Biochemist: What are the two sequences?

Structural biologist: The target is a Roadblock/LAMTOR2 domain-containing protein from the Terrabacteria group, possibly just one domain of it: MALRTLLQELILDDARAAAVGGMDGTLVEAVVKEGGVDLGRMAADLATLMKLGAFCARKLDGGDLDAVSVTMDRLALLVMALTPEHFVAVVLRAGGNVARARLAIKKRRSELVEQLT

The starting binder is a nanobody, numbered sequentially along its chain: QVQLQESGGGLVQAGGSLRLSCAASGSISSIDILGWYRQAPGKQRELLASIILGILLEYADSVKDRFTISRDNAKNTVYLQINSLKPEDTAVYYCNSENLKFRGDSPDYWGQGTQVTVSS

The two are predicted to dock like this:
């Protein structure tokens, strides 16, 4: 299944946008609902966020980085590590179900990783 | 993939100062952490200072009042200013670069080191 189609499946409910990016700050693919946030323009910022998460995981001896979430007044952001060098990000509406979004990504993790290797 | 070249070491009297330099080349866009370490004979290598993601500076407690790490991005060079030197600062000083990964081990690269010798 193509990467764009997999990302479109993530934006069916609470989600307003999804993207895959690399730790070098590059954008691999992005999808957005009308009126949603353009995550493609934030690829470098999201990579930096995830690198700080990885650094924290190391300092805490917490093992591999899995996910970072940011809860805001109007949105929620979930970013999950996919490979040693890639992440997927999803933006949800206010009050969106972050746990369900995380499960939706996990369900598709093998297919997402296959498109990146 | 990353090559590091230290310079600026030498013999200095106690109370003196040196500026150590670390020039980076190769795949430098992948460098996430740059740090300075030292190793005295018979001792374990010691982290002194680091720059993380160009944002965070960290120092070992033992040197935080005397050493300053800085970076010149245009020259791809990291500096360690070492002031008020003491005989116990005598060591080989190494530069290290690290490429963070979201999962798994993060590769790192070392320079050859530069000797600092502090005479009493």
């Amino acid at each position: 299944m193509a990467l764009r189609t997999l990302l479109q499946e993530l934006i069916l409910d609470d989600a307003r946008a999804a993207a895959v990016g690399g730790m070098d700050g590059t954008l691999v693919e992005a999808v957005v609902k009308e009126g949603g946030v353009d995550l493609g323009r934030m690829a470098a910022d999201l990579a930096t966020l995830m690198k700080l998460g990885a650094f924290c995981a190391r300092k805490l001896d917490g093992g591999d980085l899995d996910a970072v979430s940011v809860t805001m007044d109007r949105l929620a952001l979930l970013v999950m590590a996919l490979t040693p060098e890639h992440f997927v990000a999803v933006v949800l509406r206010a009050g969106g179900n972050v746990a369900r979004a995380r499960l939706a990504i996990k369900k598709r993790r093998s297919e997402l990783v296959e498109q990146l290797t | 993939q990353v090559q590091l070249q230290e310079s600026g070491g030498g013999l200095v009297q106690a109370g003196g100062s040196l500026r150590l330099s670390c020039a980076a080349s190769g795949s430098i866009s992948s460098i996430d952490i740059l740090g300075w370490y030292r190793q005295a004979p018979g001792k374990q290598r010691e982290l002194l200072a680091s720059i993380i993601l160009g944002i965070l500076l960290e120092y070992a407690d033992s040197v935080k009042d005397r050493f300053t790490i800085s970076r010149d991005n245009a020259k791809n060079t990291v500096y360690l200013q070492i002031n008020s030197l003491k005989p116990e600062d005598t060591a080989v000083y190494y530069c290290n670069s690290e490429n963070l990964k979201f999962r798994g081990d993060s590769p790192d690269y070392w320079g050859q080191g530069t000797q600092v010798t502090v005479s009493s």

Every structure and outcome here is computed, not measured.

Biochemist: Where does the nanobody sit?

Structural biologist: Its CDR1 and CDR2 loops meet a target helix bearing Lys51, Leu52, Phe55, Arg58 and Lys59. CDR3 also reaches a largely hydrophobic patch around the target's Met23, Met50, Pro84 and Phe87, flanked by acidic Asp64 and Glu85.

Biochemist: What does the edit Phe102Leu do in CDR3?

Structural biologist: Predicted binding is stronger. Leucine keeps the ring's contacts with the target's Met23, Met50, Pro84 and Phe87, and adds Ala81, while losing Lys51, Glu85 and His86. The backbone hydrogen bond to Pro84 survives, though the one to Leu65 goes. The binder's Arg103 also shifts toward Pro84, giving up its salt bridge to Asp64. The smaller hydrophobic side chain may simply fit better. This becomes the baseline.

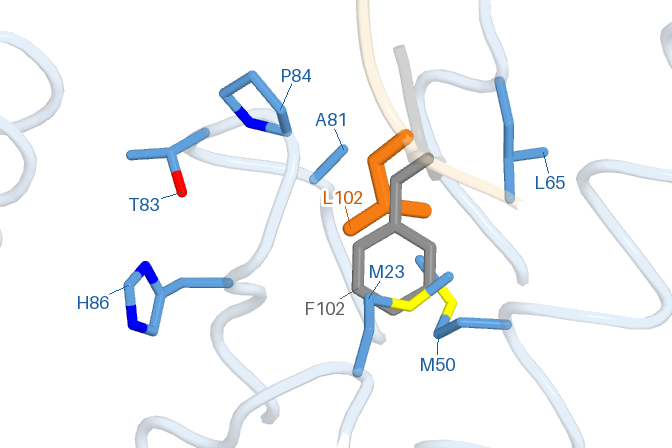
Phe102Leu, with the old side chain gray, the new one orange, and target residues including Met23, Met50 and Pro84 blue. In every panel, a dashed line is a polar contact in that particular model; the text goes by what most predictions agree on, which may be fewer bonds.

Biochemist: And Glu58Val, in CDR2?

Structural biologist: It underperforms in silico. Glutamate lies against the target's Phe55 and forms a salt bridge with Lys59. Valine, shorter and uncharged, holds neither contact, which probably explains the loss. Glu58 stays.

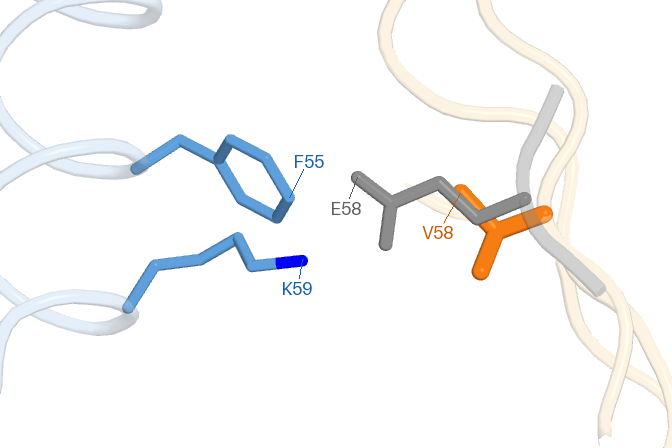
Glu58Val beside the target's Phe55 and Lys59.

Biochemist: How about Arg103Lys in CDR3?

Structural biologist: Predicted binding is about the same. Lysine loses arginine's salt bridge to the target's Asp66 and hydrogen bond to the Leu65 backbone, but still contacts Asp64, Thr83 and Pro84, and adds Ala81. Both put a positive charge near the target's Arg109. Those polar bonds seem dispensable, and the baseline is unchanged.

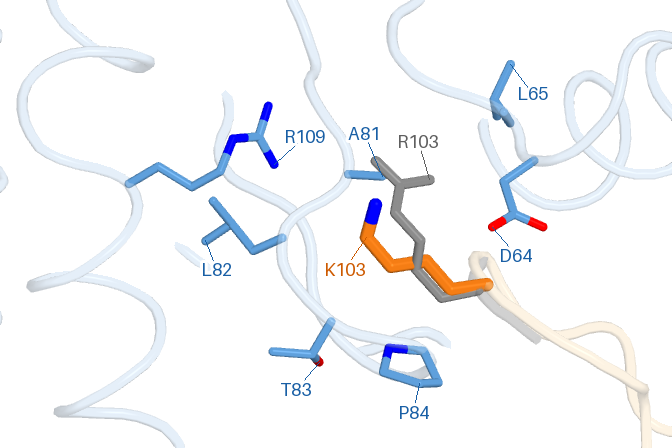
Arg103Lys with the target's Asp64, Thr83, Pro84 and Arg109.

Biochemist: What about Leu100Phe, also in CDR3?

Structural biologist: It comes out roughly level in silico. Leucine rests against the target's Lys51, and the ring extends that contact to Ala54, Phe55 and Arg58. However, the binder's Ile33 loses Phe55, so gain and loss may cancel. Leu100 stays.

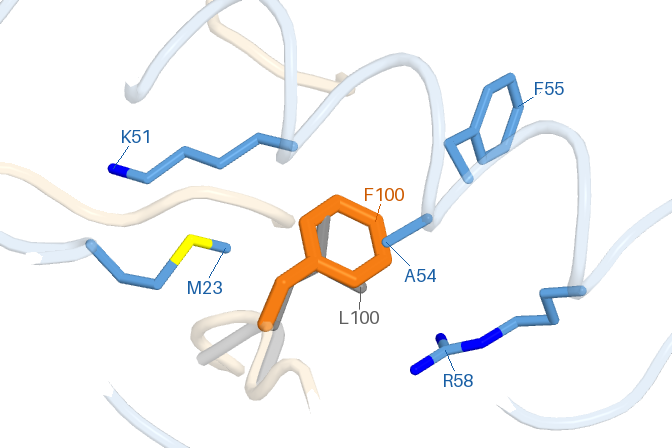
Leu100Phe near the target's Lys51, Ala54, Phe55 and Arg58.

Biochemist: Suppose a design combines Ile33Leu in CDR1, Leu56Glu in CDR2, and Leu102Ile and Ser106Thr in CDR3?

Structural biologist: Predicted binding is far weaker, and the nanobody cannot be placed reliably. In the baseline, Ile33 contacts the target's Phe55 and Leu102 occupies the hydrophobic patch, while Leu56 and Ser106 only graze Leu52 and Arg58. Altered branching or the new charge could disturb the fit, but no edit can be singled out. None is kept.

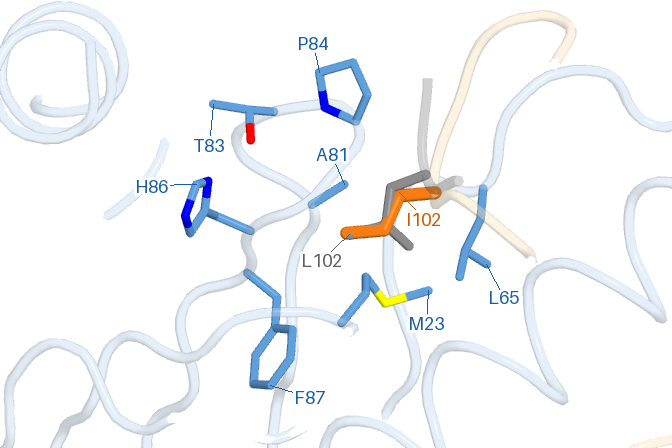
Leu102Ile among the target's Met23, Ala81, Pro84 and Phe87.

Biochemist: And Leu100Glu, Lys101His, Arg103Tyr and Ser106Trp, all in CDR3?

Structural biologist: That design underperforms badly in silico, with no trustworthy arrangement to inspect. It replaces Leu100 against the target's Lys51, Lys101 with its salt bridge to Glu85, and Arg103 with its bridge to Asp66, and adds bulk near Arg58. Any of these might contribute. The baseline holds.

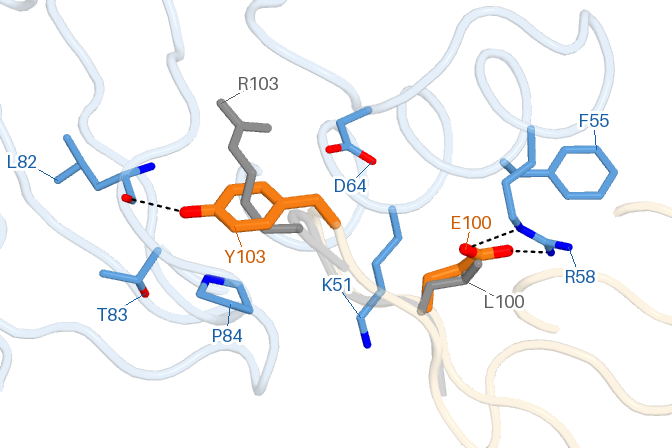
Arg103Tyr and Leu100Glu with the target's Lys51, Phe55, Asp64 and Pro84.

Biochemist: What happens with Leu102Gly?

Structural biologist: Predicted binding weakens. Glycine retains the backbone hydrogen bond to the target's Pro84 but loses leucine's contacts across the hydrophobic patch, and the binder's Arg103 trades Pro84 for Ala81. The backbone bond apparently cannot make up for the missing side chain, so Leu102 remains.

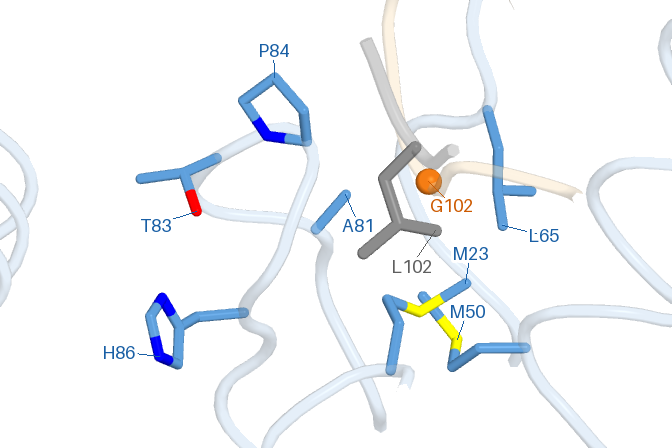
Leu102Gly near the target's Met23, Met50, Ala81 and Pro84.

Biochemist: And Leu56Val in CDR2?

Structural biologist: It underperforms the baseline in silico. Leucine just brushes the target's Leu52, and the shorter valine makes no lasting contact. So faint a touch hardly explains the result. Leu56 stays.

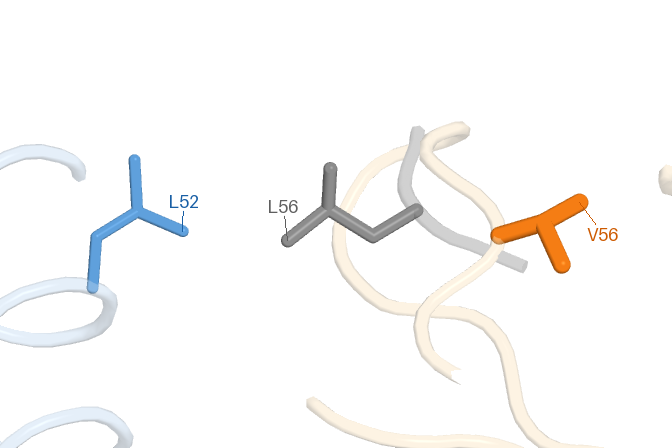
Leu56Val beside the target's Leu52.

Biochemist: How does Glu58Asp fare with Leu102Tyr, Arg103Lys and Gly104Leu?

Structural biologist: Predicted binding falls sharply, and the nanobody's position becomes uncertain. Aspartate shortens the reach toward the target's Lys59, tyrosine brings a hydroxyl to the hydrophobic patch, and leucine adds bulk where CDR3's Gly104 skims Asp64. Arg103Lys is neutral alone, so suspicion falls on the others or the combination. All are dropped.

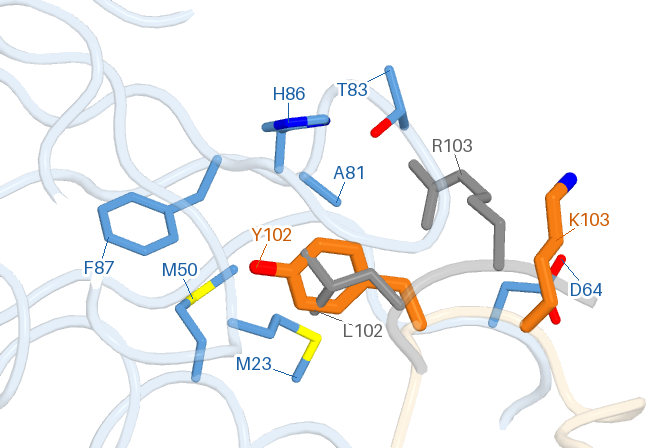
Leu102Tyr and Arg103Lys with the target's Met23, Met50, Asp64 and Phe87.

Biochemist: What about Leu56Gly, Leu100Phe, Leu102Gly and Arg103Tyr together?

Structural biologist: The design does far worse in silico and yields no dependable complex. The glycines remove side chains that meet the target's Leu52 and the hydrophobic patch, while tyrosine removes the charge paired with Asp66. Leu102Gly is unfavorable alone and Leu100Phe neutral, but their shares here are unknown. The baseline stands.

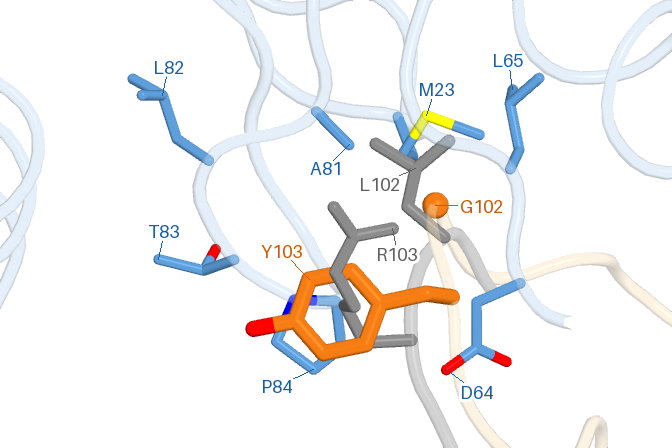
Arg103Tyr and Leu102Gly near the target's Met23, Asp64 and Pro84.

Biochemist: And Ile33Phe, with Ile52Val and Leu53Phe in CDR2, plus Leu100Ser?

Structural biologist: Predicted binding is much weaker, with no clear placement on the target. The binder's Ile33 and Ile52 normally meet Phe55, Leu53 meets Lys51 and Leu52, and Leu100 meets Lys51. Enlarging some while shrinking others plausibly spoils the fit along the helix. None carries forward.

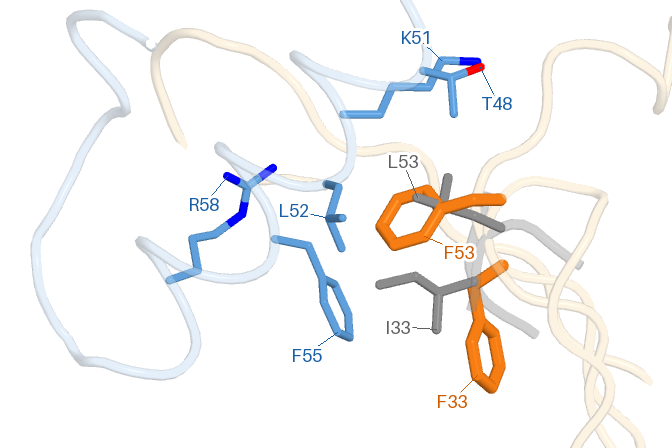
Leu53Phe and Ile33Phe by the target's Lys51, Leu52 and Phe55.

Biochemist: What does Leu53Lys do?

Structural biologist: It underperforms by a wide margin in silico. Lysine still lies against the target's Lys51 and Leu52, but brings a positive charge close to Lys51. Repulsion, along with putting a charge against hydrophobic Leu52, is the likely cost. Leu53 stays.

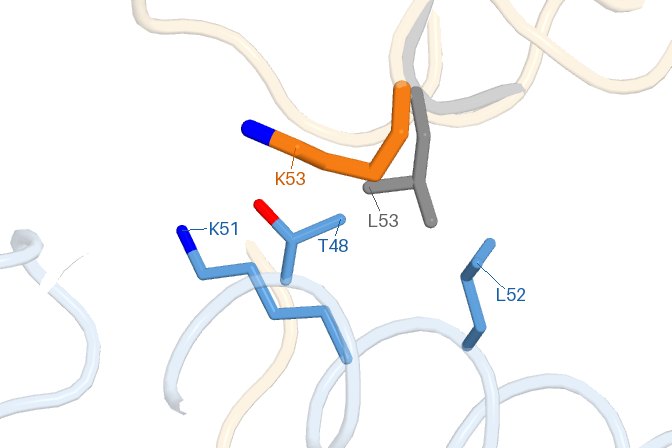
Leu53Lys with the target's Thr48, Lys51 and Leu52.

Biochemist: And Asp32Tyr, in CDR1?

Structural biologist: Predicted binding is far weaker. Aspartate nestles against the target's Lys51 in a salt bridge, whereas the tyrosine design has no reliable placement. Lost charge, added bulk or both could be responsible. Asp32 is retained.

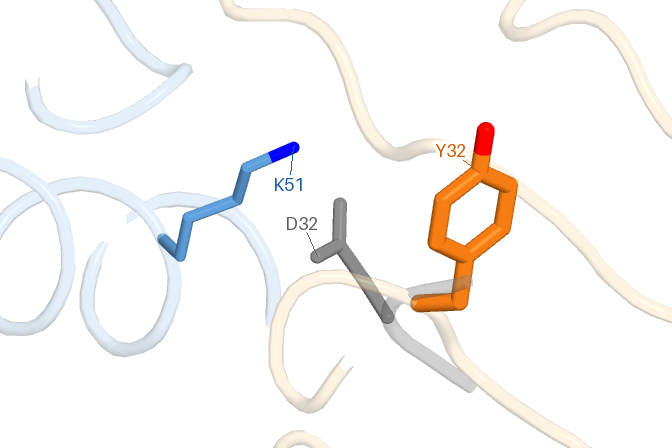
Asp32Tyr beside the target's Lys51.

Biochemist: What about Glu98Arg, Asn99Gln, Arg103Lys and Ser106Asp, all in CDR3?

Structural biologist: This design outperforms the baseline in silico. The salt bridge to the target's Arg58 passes from Glu98 to Asp106, and Arg98 only grazes that residue. Position 99 makes no persistent contact either way. Lys103 gives up Asp64, Leu65 and Asp66 and lies along Ala81 through Pro84. Meanwhile, the binder's Leu100 gains Phe55, and the backbones of Lys101 and Gly104 gain hydrogen bonds to Arg58. Holding Arg58 this way may help, though no single edit can claim the credit. All four enter the baseline.

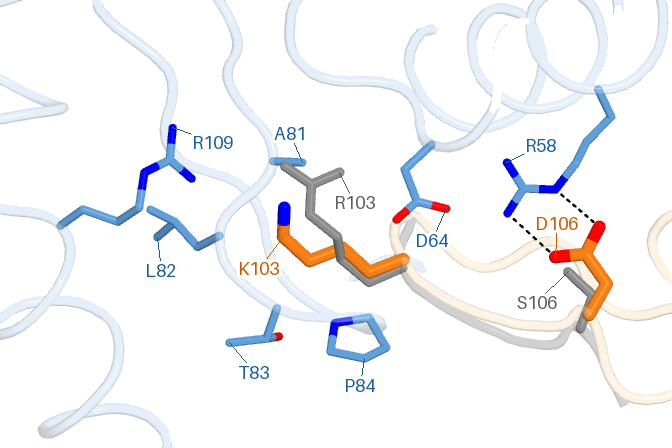
Arg103Lys and Ser106Asp with the target's Arg58, Ala81, Thr83 and Pro84.

Biochemist: From there, how do Arg98Lys, Leu100Phe, Leu102Gln and Lys103Leu fare?

Structural biologist: Predicted binding drops steeply, leaving the arrangement unresolved. Glutamine puts a polar amide where leucine meets the target's Met23, Met50 and Phe87, making it a plausible suspect. But the side chains near Arg58, Phe55 and Thr83 change too, so the cause stays open. All are discarded.

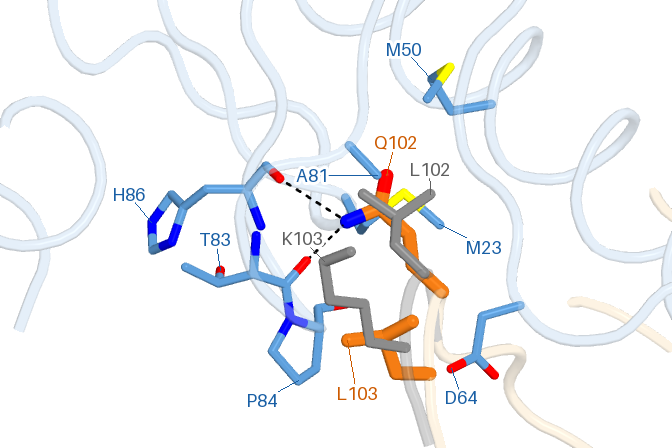
Leu102Gln and Lys103Leu among the target's Met23, Met50, Thr83 and Pro84.

Biochemist: And Arg98Ile?

Structural biologist: There is little difference in silico. Arginine scarcely reaches the target's Arg58, and isoleucine has no stable contact. That suggests Arg98 itself contributes little, though it remains in the baseline.

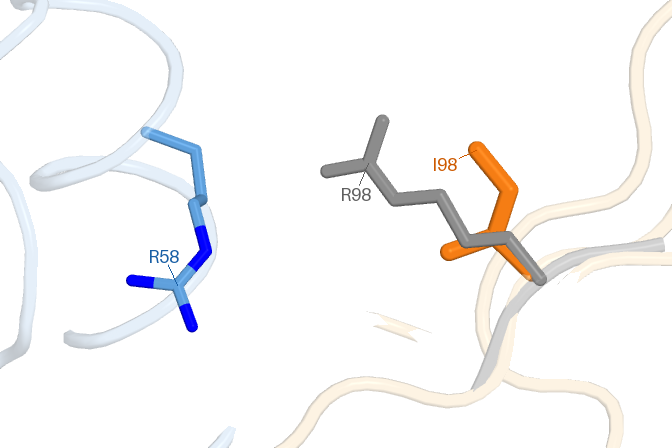
Arg98Ile near the target's Arg58.

Biochemist: What about Asp32Trp?

Structural biologist: It falls far behind in silico, with no convincing placement. Like tyrosine, tryptophan is large and cannot form aspartate's salt bridge to the target's Lys51. Both results fit a preference for a small acid, without separating size from charge. Asp32 stays.

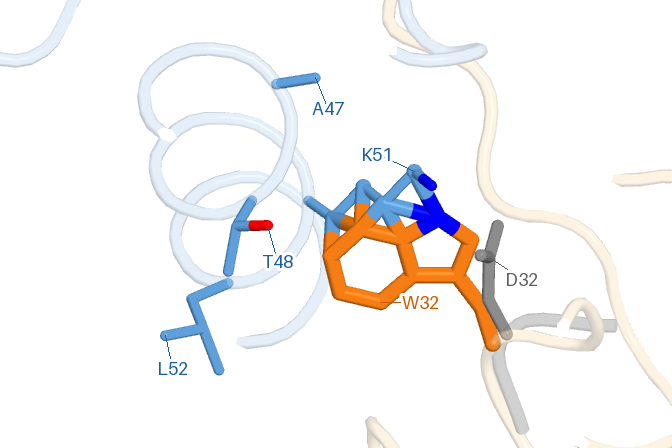
Asp32Trp with the target's Thr48, Lys51 and Leu52.

Biochemist: And Gly104Pro?

Structural biologist: Predicted binding is much weaker. Glycine's backbone hydrogen bonds to the target's Arg58 and Asp64 give way to glancing contacts. The binder's Leu100 also loses Phe55, Leu102 loses Phe87, and Lys103 loses Thr83. Proline lacks a backbone NH and restricts the chain's shape, so it probably distorts the loop. Gly104 stays.

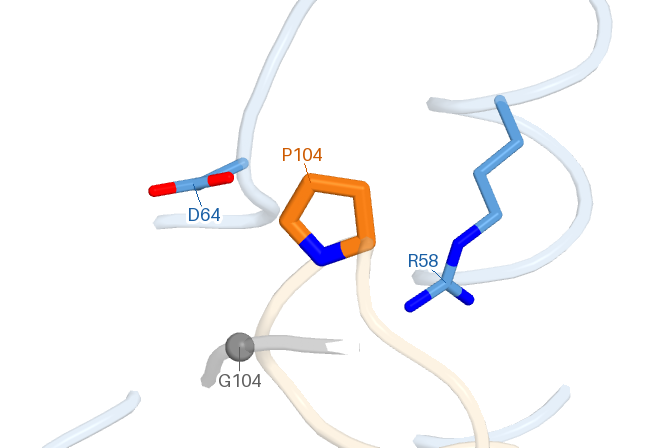
Gly104Pro by the target's Arg58 and Asp64, with the old binder laid onto the new pose.

Biochemist: Which design is best overall?

Structural biologist: The one carrying Glu98Arg, Asn99Gln, Phe102Leu, Arg103Lys and Ser106Asp. Its predicted binding is far stronger than the start's, and its interface is modelled with confidence: QVQLQESGGGLVQAGGSLRLSCAASGSISSIDILGWYRQAPGKQRELLASIILGILLEYADSVKDRFTISRDNAKNTVYLQINSLKPEDTAVYYCNSRQLKLKGDDPDYWGQGTQVTVSS

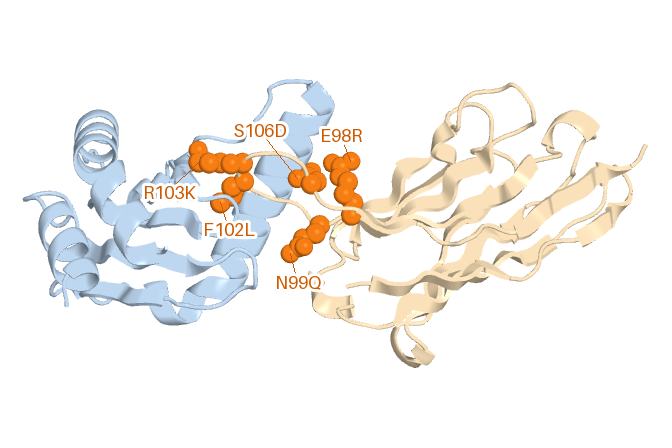
The final complex, with the target pale blue, the binder pale orange, and side chains that differ from the start as orange spheres.

Biochemist: So what does this target want from a binder?

Structural biologist: The predictions favor acids facing the helix's positive charges: binder Asp32 against Lys51, Glu58 against Lys59, and Asp106 against Arg58, although Asp106 is never assessed alone. Between them, aliphatic Ile33, Ile52, Leu53 and Leu100 cover the target's Lys51, Leu52 and Phe55, and leucine is preferred to valine at binder position 56.

In CDR3, they favor leucine at 102 over phenylalanine or glycine for the hydrophobic patch, and glycine at 104 for backbone hydrogen bonds, with Lys101 pairing with the target's Glu85. Positions 98, 100 and 103 tolerate some variation. They disfavor large aromatics at 32, a positive charge at 53, losing the acid at 58, and proline at 104.